The starting design is a 114-residue nanobody set against a helical face of its target, a dinitrogenase iron-molybdenum cofactor biosynthesis domain-containing protein from Desulfosporosinus.

Target sequence: MVIAIASIGGEISPHFGHSDGCMIYSLANQELTVNEFVNNPLARIKQGLFRQNHGKDNCSCRFFAEFLLHEIQFDVLVTGHIGDAASQLLSRRGVEVIANTKGNISDYLREYISKKGLTCPAFALS

Starting nanobody: QVQLQESGGGLVQAGGSLRLSCAASGSDSSYETVGWYRQAPGKQREFVAISNQDGGVEAGSVKGRFTISRDNAKNTVYLQMNSLEPEDTAVYYCNVPRGRNTYWGQGTQVTVSA

Backbone model:
Amino acid sequence: MVIAIASIGGEISPHFGHSDGCMIYSLANQELTVNEFVNNPLARIKQGLFRQNHGKDNCSCRFFAEFLLHEIQFDVLVTGHIGDAASQLLSRRGVEVIANTKGNISDYLREYISKKGLTCPAFALS
Amino acid sequence: QVQLQESGGGLVQAGGSLRLSCAASGSDSSYETVGWYRQAPGKQREFVAISNQDGGVEAGSVKGRFTISRDNAKNTVYLQMNSLEPEDTAVYYCNVPRGRNTYWGQGTQVTVSA
């Protein structure tokens, strides 16, 4: 199982399309490990695209969701707010969207690990 | 199922240009997003560009030199590569996500000599 967490700084991004990218975690053999960080290619120009291309299907959320589907196969997305079009696109592709989440990524993952009884020895929780 | 075929690779001198093509067959993909990636020997695969029907985005490392475009009538996506550098030497792949799967082409070799 692969989990993507939309990130800005050390925090769960309040808005999916405005995130710096996603932290990618794998759950295998009851162990949660950090795989990589996937950059949002729109991070530098996300405000310009949002303002200039703001419409039903052209928001930064939808483009970033499409990009993630090209970058990595994943099962779960954790984020703050996410637009309906992007959420529906991900759900149609079999991704569970956990929206309207907030706070520090490390704290969220400590709760996730504790709740699931997982091991994460290399996990940086700061 | 979607089958992808890259073409247009080859040997070129630094400063030169190439145009790669990604043709999709099988299910109609004229409305899908198409991505370009590259992998140099001993390195991880790297994002190059992505296009949907509304536009395209190129990676920062190639922005201004590479441009992604598409021809929906031919169901083909292009990567125009200008001002090529030896660091651009890699196998270039296109991909398409469909359902729970991502489909990859076999790749086309690009070699840029000094």
């Amino acid at each position: 199982m692969v989990i993507a967490i939309a990130s800005i700084g050390g925090e769960i991004s309040p808005h999916f399309g405005h995130s710096d990218g996603c932290m990618i975690y794998s759950l295998a053999n009851q162990e949660l490990t950090v795989n990589e960080f996937v950059n949002n290619p729109l991070a530098r120009i996300k405000q310009g695209l949002f303002r200039q291309n703001h419409g039903k299907d052209n928001c930064s959320c939808r483009f970033f969701a499409e990009f993630l589907l090209h970058e990595i196969q994943f099962d779960v997305l954790v984020t703050g707010h996410i637009g309906d079009a992007a959420s529906q696109l991900l759900s149609r592709r079999g991704v569970e969207v956990i929206a309207n989440t907030k706070g520090n990524i490390s704290d969220y993952l400590r709760e996730y690990i504790s709740k699931k009884g997982l091991t994460c020895p290399a996990f940086a929780l700061s | 199922q979607v089958q992808l075929q890259e073409s247009g690779g080859g040997l070129v001198q630094a400063g030169g240009s190439l145009r790669l093509s990604c043709a999709a067959s099988g299910s109609d993909s004229s409305y899908e997003t198409v991505g370009w990636y590259r992998q140099a020997p001993g390195k991880q695969r790297e994002f190059v560009a992505i296009s949907n029907q509304d536009g395209g985005v190129e990676a920062g490392s190639v922005k201004g030199r590479f441009t992604i475009s598409r021809d929906n009538a031919k169901n083909t996506v292009y990567l125009q590569m200008n001002s090529l550098e030896p660091e651009d030497t890699a196998v270039y792949y296109c991909n398409v996500p469909r359902g729970r799967n991502t489909y990859w082409g076999q790749g086309t070799q690009v070699t840029v000599s000094a």

Residues are numbered sequentially along each chain, not by an antibody scheme. The binder's T33 and G35 in CDR1, I50 in CDR2, and N95 and P97 in CDR3 gather around the target's H70. Nearby, binder residues F47, I50 and V57 cover a hydrophobic patch that includes the target's F63 and F67.

Every structure here is modelled, and the effect of each edit is inferred from a prediction rather than measured. All edits are to the nanobody, and each variant is compared with the parent sequence, the best design up to that point.

Q: What does T33S/V57L do, pairing a CDR1 edit with one in CDR2?

A: It is predicted to bind much better and becomes the parent sequence. S33 lacks threonine's methyl group but still lies against the target's E66 and H70 and hydrogen-bonds to H70. The longer L57 keeps valine's contact with the target's L42 and trades F63 for P41 and F50. A better fit to this hydrophobic patch is plausible, though neither edit is tested alone.

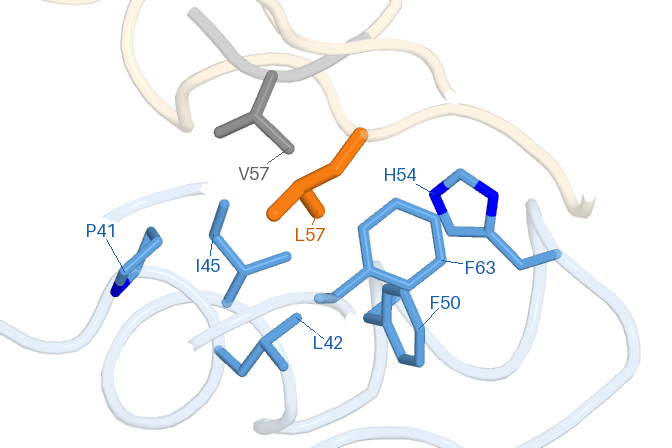
V57L near the target's P41, L42, F50 and F63, with the old side chain gray, the new one orange and target residues blue. Only one of the repeated predictions is pictured each time, with dashes for its possible hydrogen bonds; the text counts only contacts that most of the models share.

Q: How does S33A fare in CDR1?

A: Predicted affinity is far lower, and the model cannot place the binder reliably. Alanine is serine without the hydroxyl, so the hydrogen bond to the target's H70 is the likely loss. S33 stays.

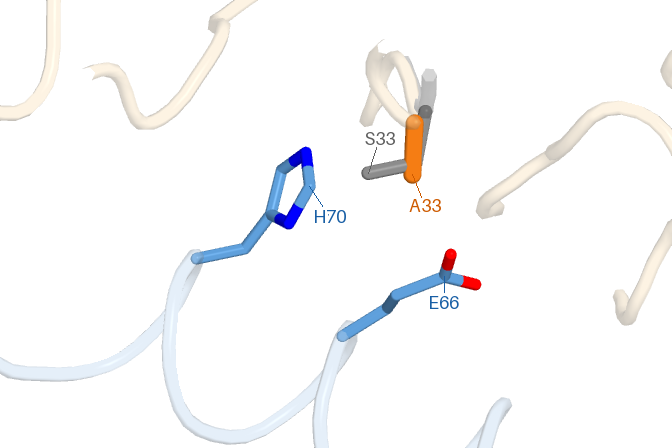
S33A with the target's E66 and H70.

Q: What happens with N52W in CDR2?

A: The edit is predicted to be neutral and is not kept. N52 touches the target's F63 and hydrogen-bonds to E66. Tryptophan gives up that bond, rests against both residues and reaches R62, while the binder's D54 loses its salt bridge to R62. The gains and losses may simply cancel.

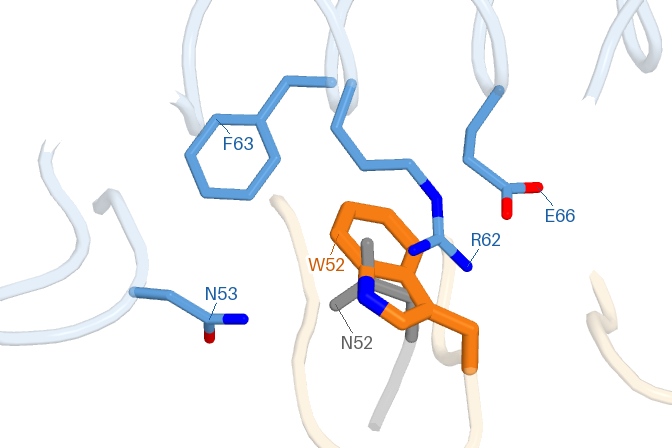
N52W among the target's R62, F63 and E66.

Q: And N95Y, at the base of CDR3?

A: This variant comes out far behind in the prediction, with no dependable binding mode. The small amide of N95 hydrogen-bonds to both the backbone and the side chain of the target's H70. A bulky tyrosine probably cannot reproduce that geometry.

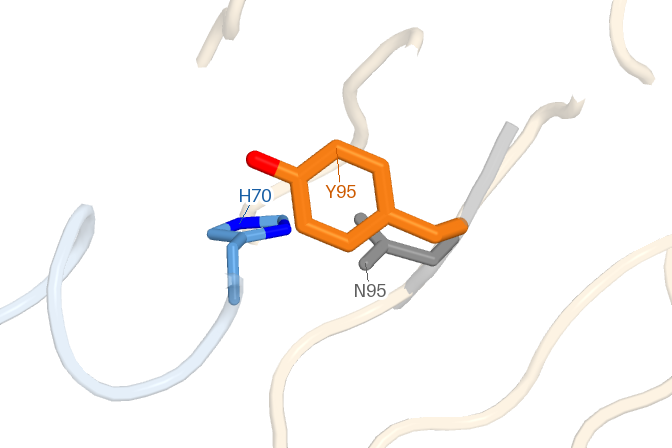
N95Y laid onto the parent's pose beside the target's H70.

Q: What does phenylalanine do at position 52, as N52F?

A: N52F is predicted to bind better and is carried forward. The ring stays against the target's F63 and E66 without asparagine's hydrogen bond, although the binder's I50 slips away from F67. Covering nonpolar surface seems worth more here than that bond, and phenylalanine may fit the space more comfortably than tryptophan.

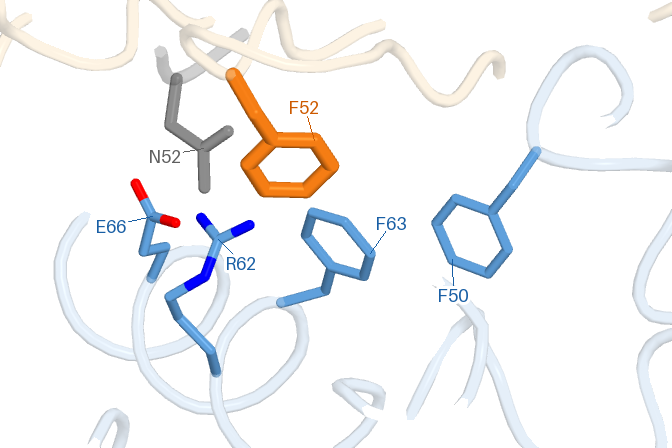
N52F beside the target's F63 and E66.

Q: What about I50V/N95A, which shortens side chains in CDR2 and CDR3?

A: The pair is predicted to be strongly deleterious, and no trustworthy pose emerges. In the parent sequence, I50 leans on the target's H70 and N95 hydrogen-bonds to it. Alanine cannot make those bonds, which makes N95A a natural suspect, but the effects of the edits cannot be separated.

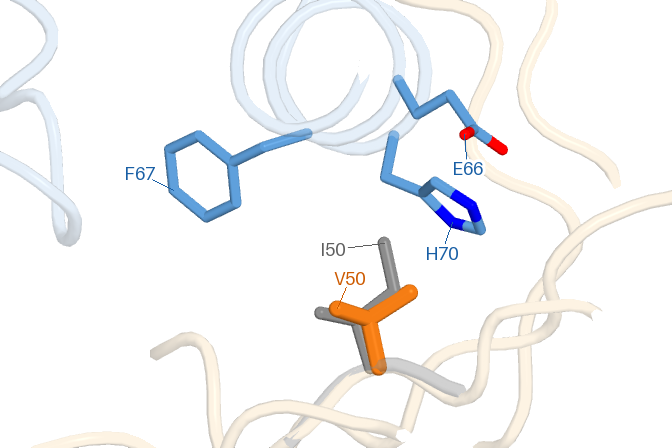
I50V laid onto the parent's pose, with the target's E66, F67 and H70.

Q: How does F52D change things in CDR2?

A: Predicted affinity is lower, so F52 stays. The ring's contacts with the target's F63 and E66 give way to a negative charge close to E66, itself negative. The binder's I50 and L57 pick up contacts with F63, but these apparently do not offset the lost ring and the likely repulsion.

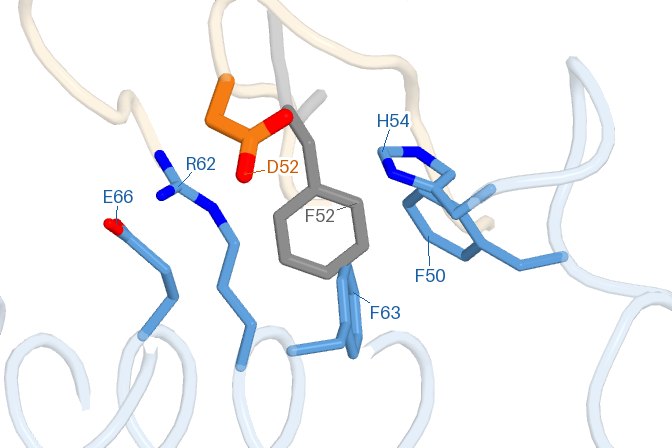
F52D near the target's F63 and E66.

Q: What comes of I50W/G99S, in CDR2 and CDR3?

A: The variant is predicted to bind far worse, and it docks differently. Where I50 met the target's H70, W50 lies against P41, L42, F63 and F67. G99 only grazed the target's R93, whereas the backbone of S99 hydrogen-bonds to N39. Either edit could drive the rearrangement, and the new hydrophobic contacts do not rescue it.

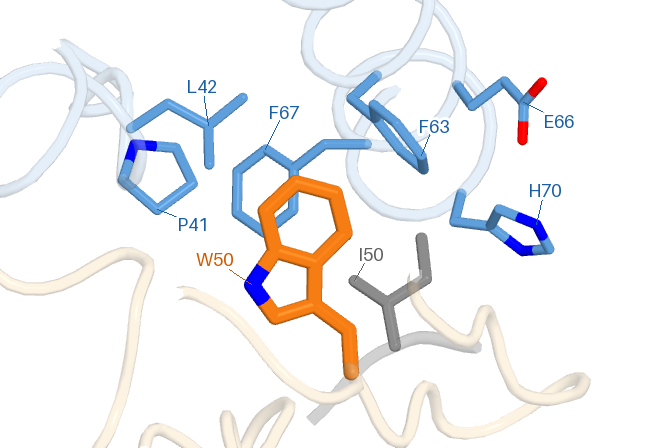
I50W with the target's P41, L42, F63, F67 and H70.

Q: What is the effect of T102S in CDR3?

A: It is predicted to destabilize the complex severely, leaving the binder's placement uncertain. T102 hydrogen-bonds to the backbone of the target's L69. Serine also has a hydroxyl, so that contact does not explain the result. Threonine's branched shape may hold the hydroxyl or the loop in position.

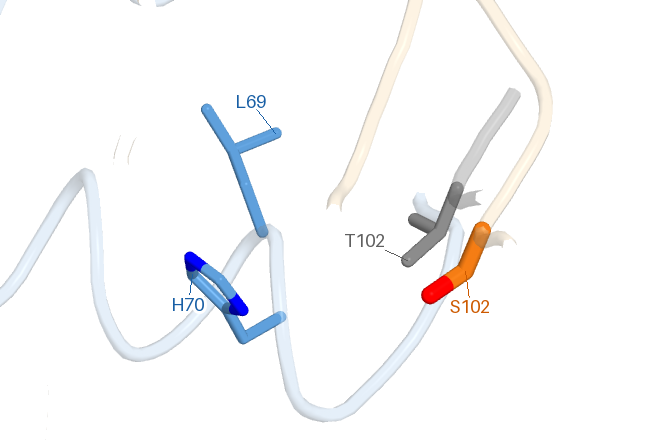
T102S beside the target's L69 and H70.

Q: And G99A, in the middle of CDR3?

A: G99A falls far behind in the prediction and yields no convincing pose. G99 makes only a glancing contact with the target's R93, which says little about why. The loop may need a backbone shape that glycine adopts easily, which would also fit the result for the variant containing G99S.

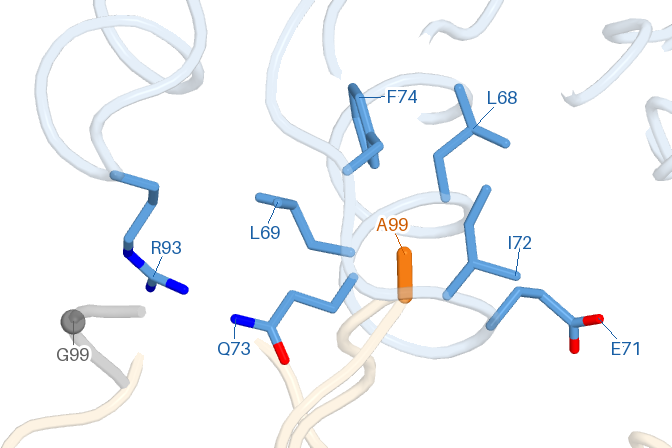
G99A laid onto the parent's pose, near the target's L69, Q73 and R93.

Q: What does G35D do at the end of CDR1?

A: It is predicted to be highly deleterious, and the model finds no settled arrangement. G35 just brushes the target's H70. Aspartate adds both bulk and charge where there was no side chain, and there may be no room for it.

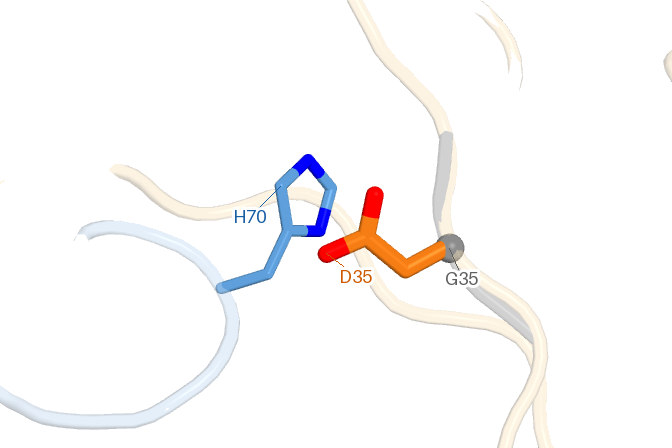
G35D laid onto the parent's pose next to the target's H70.

Q: How does R100I fare in CDR3?

A: It is predicted to bind worse. R100 forms a salt bridge with the target's D75, hydrogen-bonds to the backbone of G94, and bonds to Q73 through its own backbone. Isoleucine keeps only a faint touch on Q73. The pose shifts, and the binder's N95 loses its bond to the H70 backbone, suggesting that arginine helps align the wider interface.

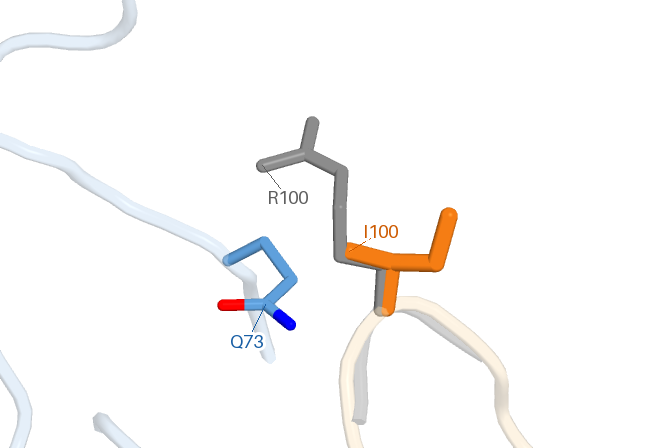
R100I near the target's Q73, with the old binder laid onto the new pose.

Q: What happens with P97L, in the same loop?

A: Predicted affinity is essentially unchanged, and P97 stays. Like proline, leucine nestles against the target's L69 and H70. It also touches R93, while the backbone hydrogen bond to R93 passes from binder position 97 to G99. Either nonpolar side chain seems adequate here.

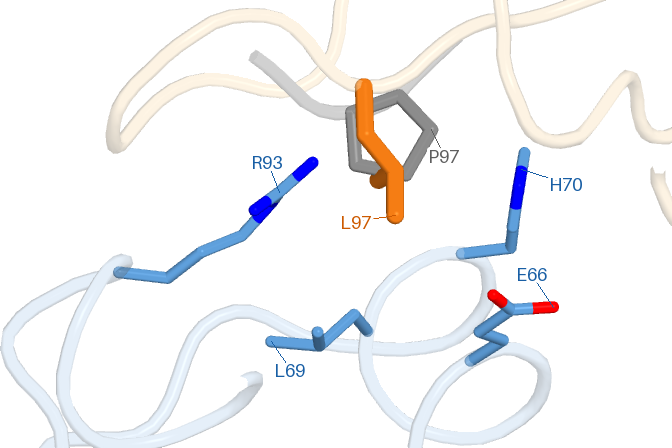
P97L with the target's L69, H70 and R93.

Q: What about an aromatic ring in CDR3, with R100F?

A: This variant comes out behind in the prediction. Phenylalanine loses arginine's polar links to the target's Q73, D75 and G94, and only skims Q73. Again the pose shifts and the binder's N95 lets go of the H70 backbone. Taken with R100I, this suggests that hydrophobic bulk is a poor substitute for a long, positive side chain at this polar edge.

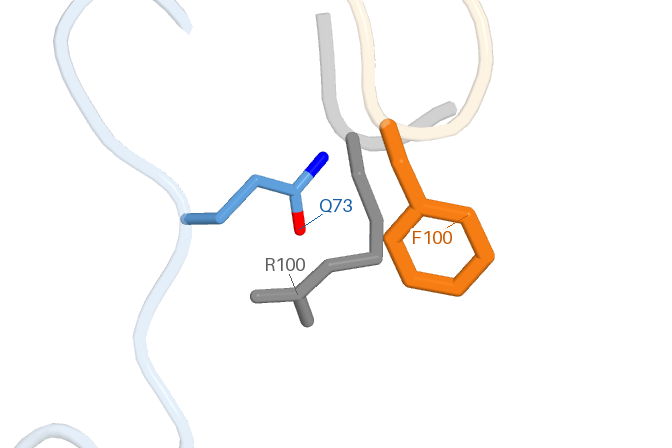
R100F near the target's Q73, with the old binder laid onto the new pose.

Q: How does S33D compare with the parent sequence?

A: It is predicted to bind much worse, with no reliable docking. S33 touches and hydrogen-bonds to the target's H70. Aspartate can accept hydrogen bonds, but it would bring a negative charge near the target's E66. Together with S33A, this points to a need for a small, neutral hydroxyl.

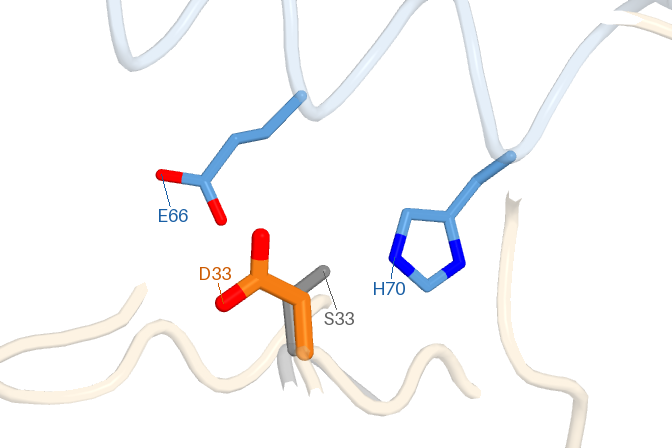
S33D laid onto the parent's pose, with the target's E66 and H70.

Q: What does G56T do in CDR2?

A: It is predicted to stabilize the complex and joins the parent sequence. G56 had only a marginal contact with the target's R51, whereas T56 forms a backbone-to-backbone hydrogen bond with N53, on a target strand. The binder's I50 and L57 also gain contact with F67. Threonine favors an extended backbone, so it may help this stretch pair with the strand.

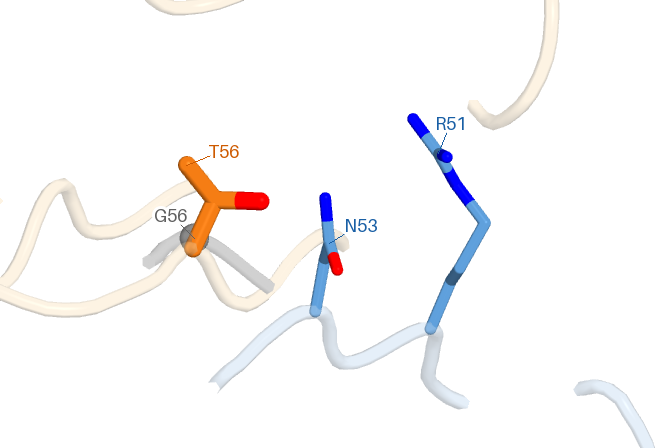
G56T alongside the target's R51 and N53.

Q: And G35S, back in CDR1?

A: Predicted affinity drops sharply, and the binding mode becomes uncertain. Serine is small and uncharged, yet it fails as aspartate does. Glycine's light contact with the target's H70 may reflect a space too tight for either side chain.

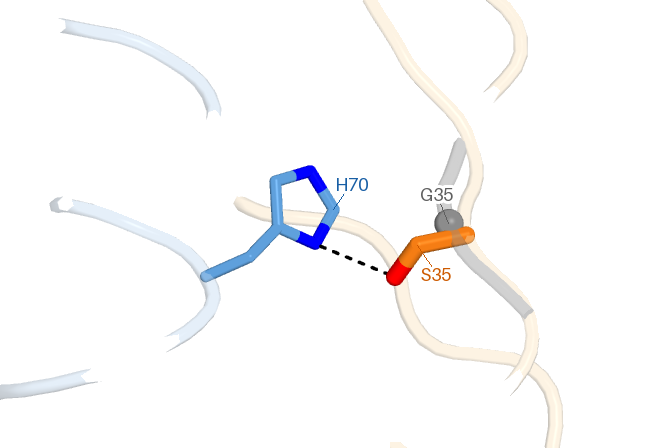
G35S beside the target's H70.

Q: What does the added hydroxyl of F52Y do in CDR2?

A: It is predicted to make no real difference, so F52 stays. Tyrosine covers the target's F63 and E66 as phenylalanine does, and its hydroxyl finds no new bonding partner on the target. Elsewhere, the binder's E58 loses a salt bridge to R51. The ring appears to be what counts.

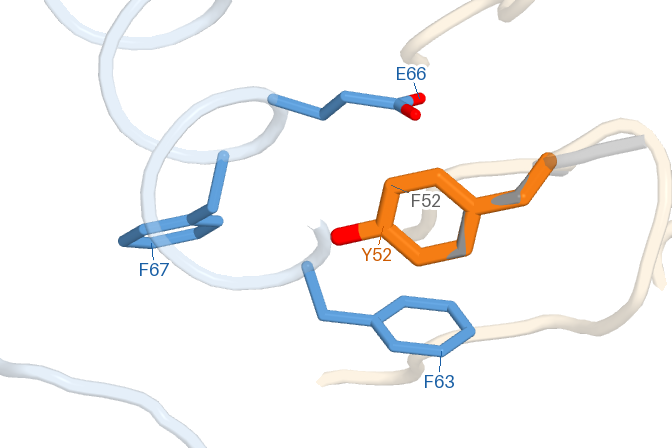
F52Y with the target's F63, E66 and F67.

The best design overall carries T33S/N52F/G56T/V57L. It is predicted to bind much better than the start, and its interface is modelled with confidence.

Final nanobody: QVQLQESGGGLVQAGGSLRLSCAASGSDSSYESVGWYRQAPGKQREFVAISFQDGTLEAGSVKGRFTISRDNAKNTVYLQMNSLEPEDTAVYYCNVPRGRNTYWGQGTQVTVSA

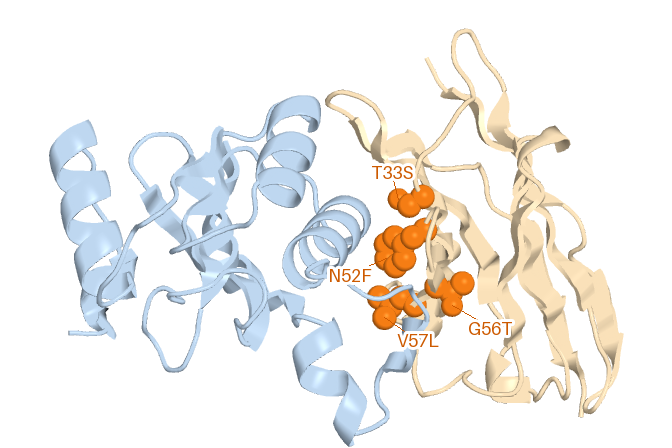
The whole final complex, with the target pale blue, the binder pale orange and side chains that differ from the start as orange spheres.

The predictions favor a binder that fits closely around the target's H70. That means a small hydroxyl at binder position 33, asparagine at 95 and glycine at 35, with Y37 and I50 alongside. In CDR3, they favor T102 bonding to the target's L69 backbone, glycine at 99 and arginine at 100, while 97 accepts proline or leucine.

On the target's hydrophobic patch, they favor phenylalanine or tyrosine at binder position 52 against F63. Leucine at 57, which comes in together with S33, meets P41, F50 and F67. In the final model, the backbones of binder residues T56, E58 and G60 pair with the target's N53, R51 and L49, and salt bridges link the binder's E32, D54 and E58 to target arginines.

The predictions argue against negative charge at binder positions 33 and 52 near the target's E66, added side chains at 35 or 99, hydrophobic replacements at 100, and even a modest trim at 102. On this target, the gains come with edits in CDR2, while the snug polar arrangement around H70 tolerates little change.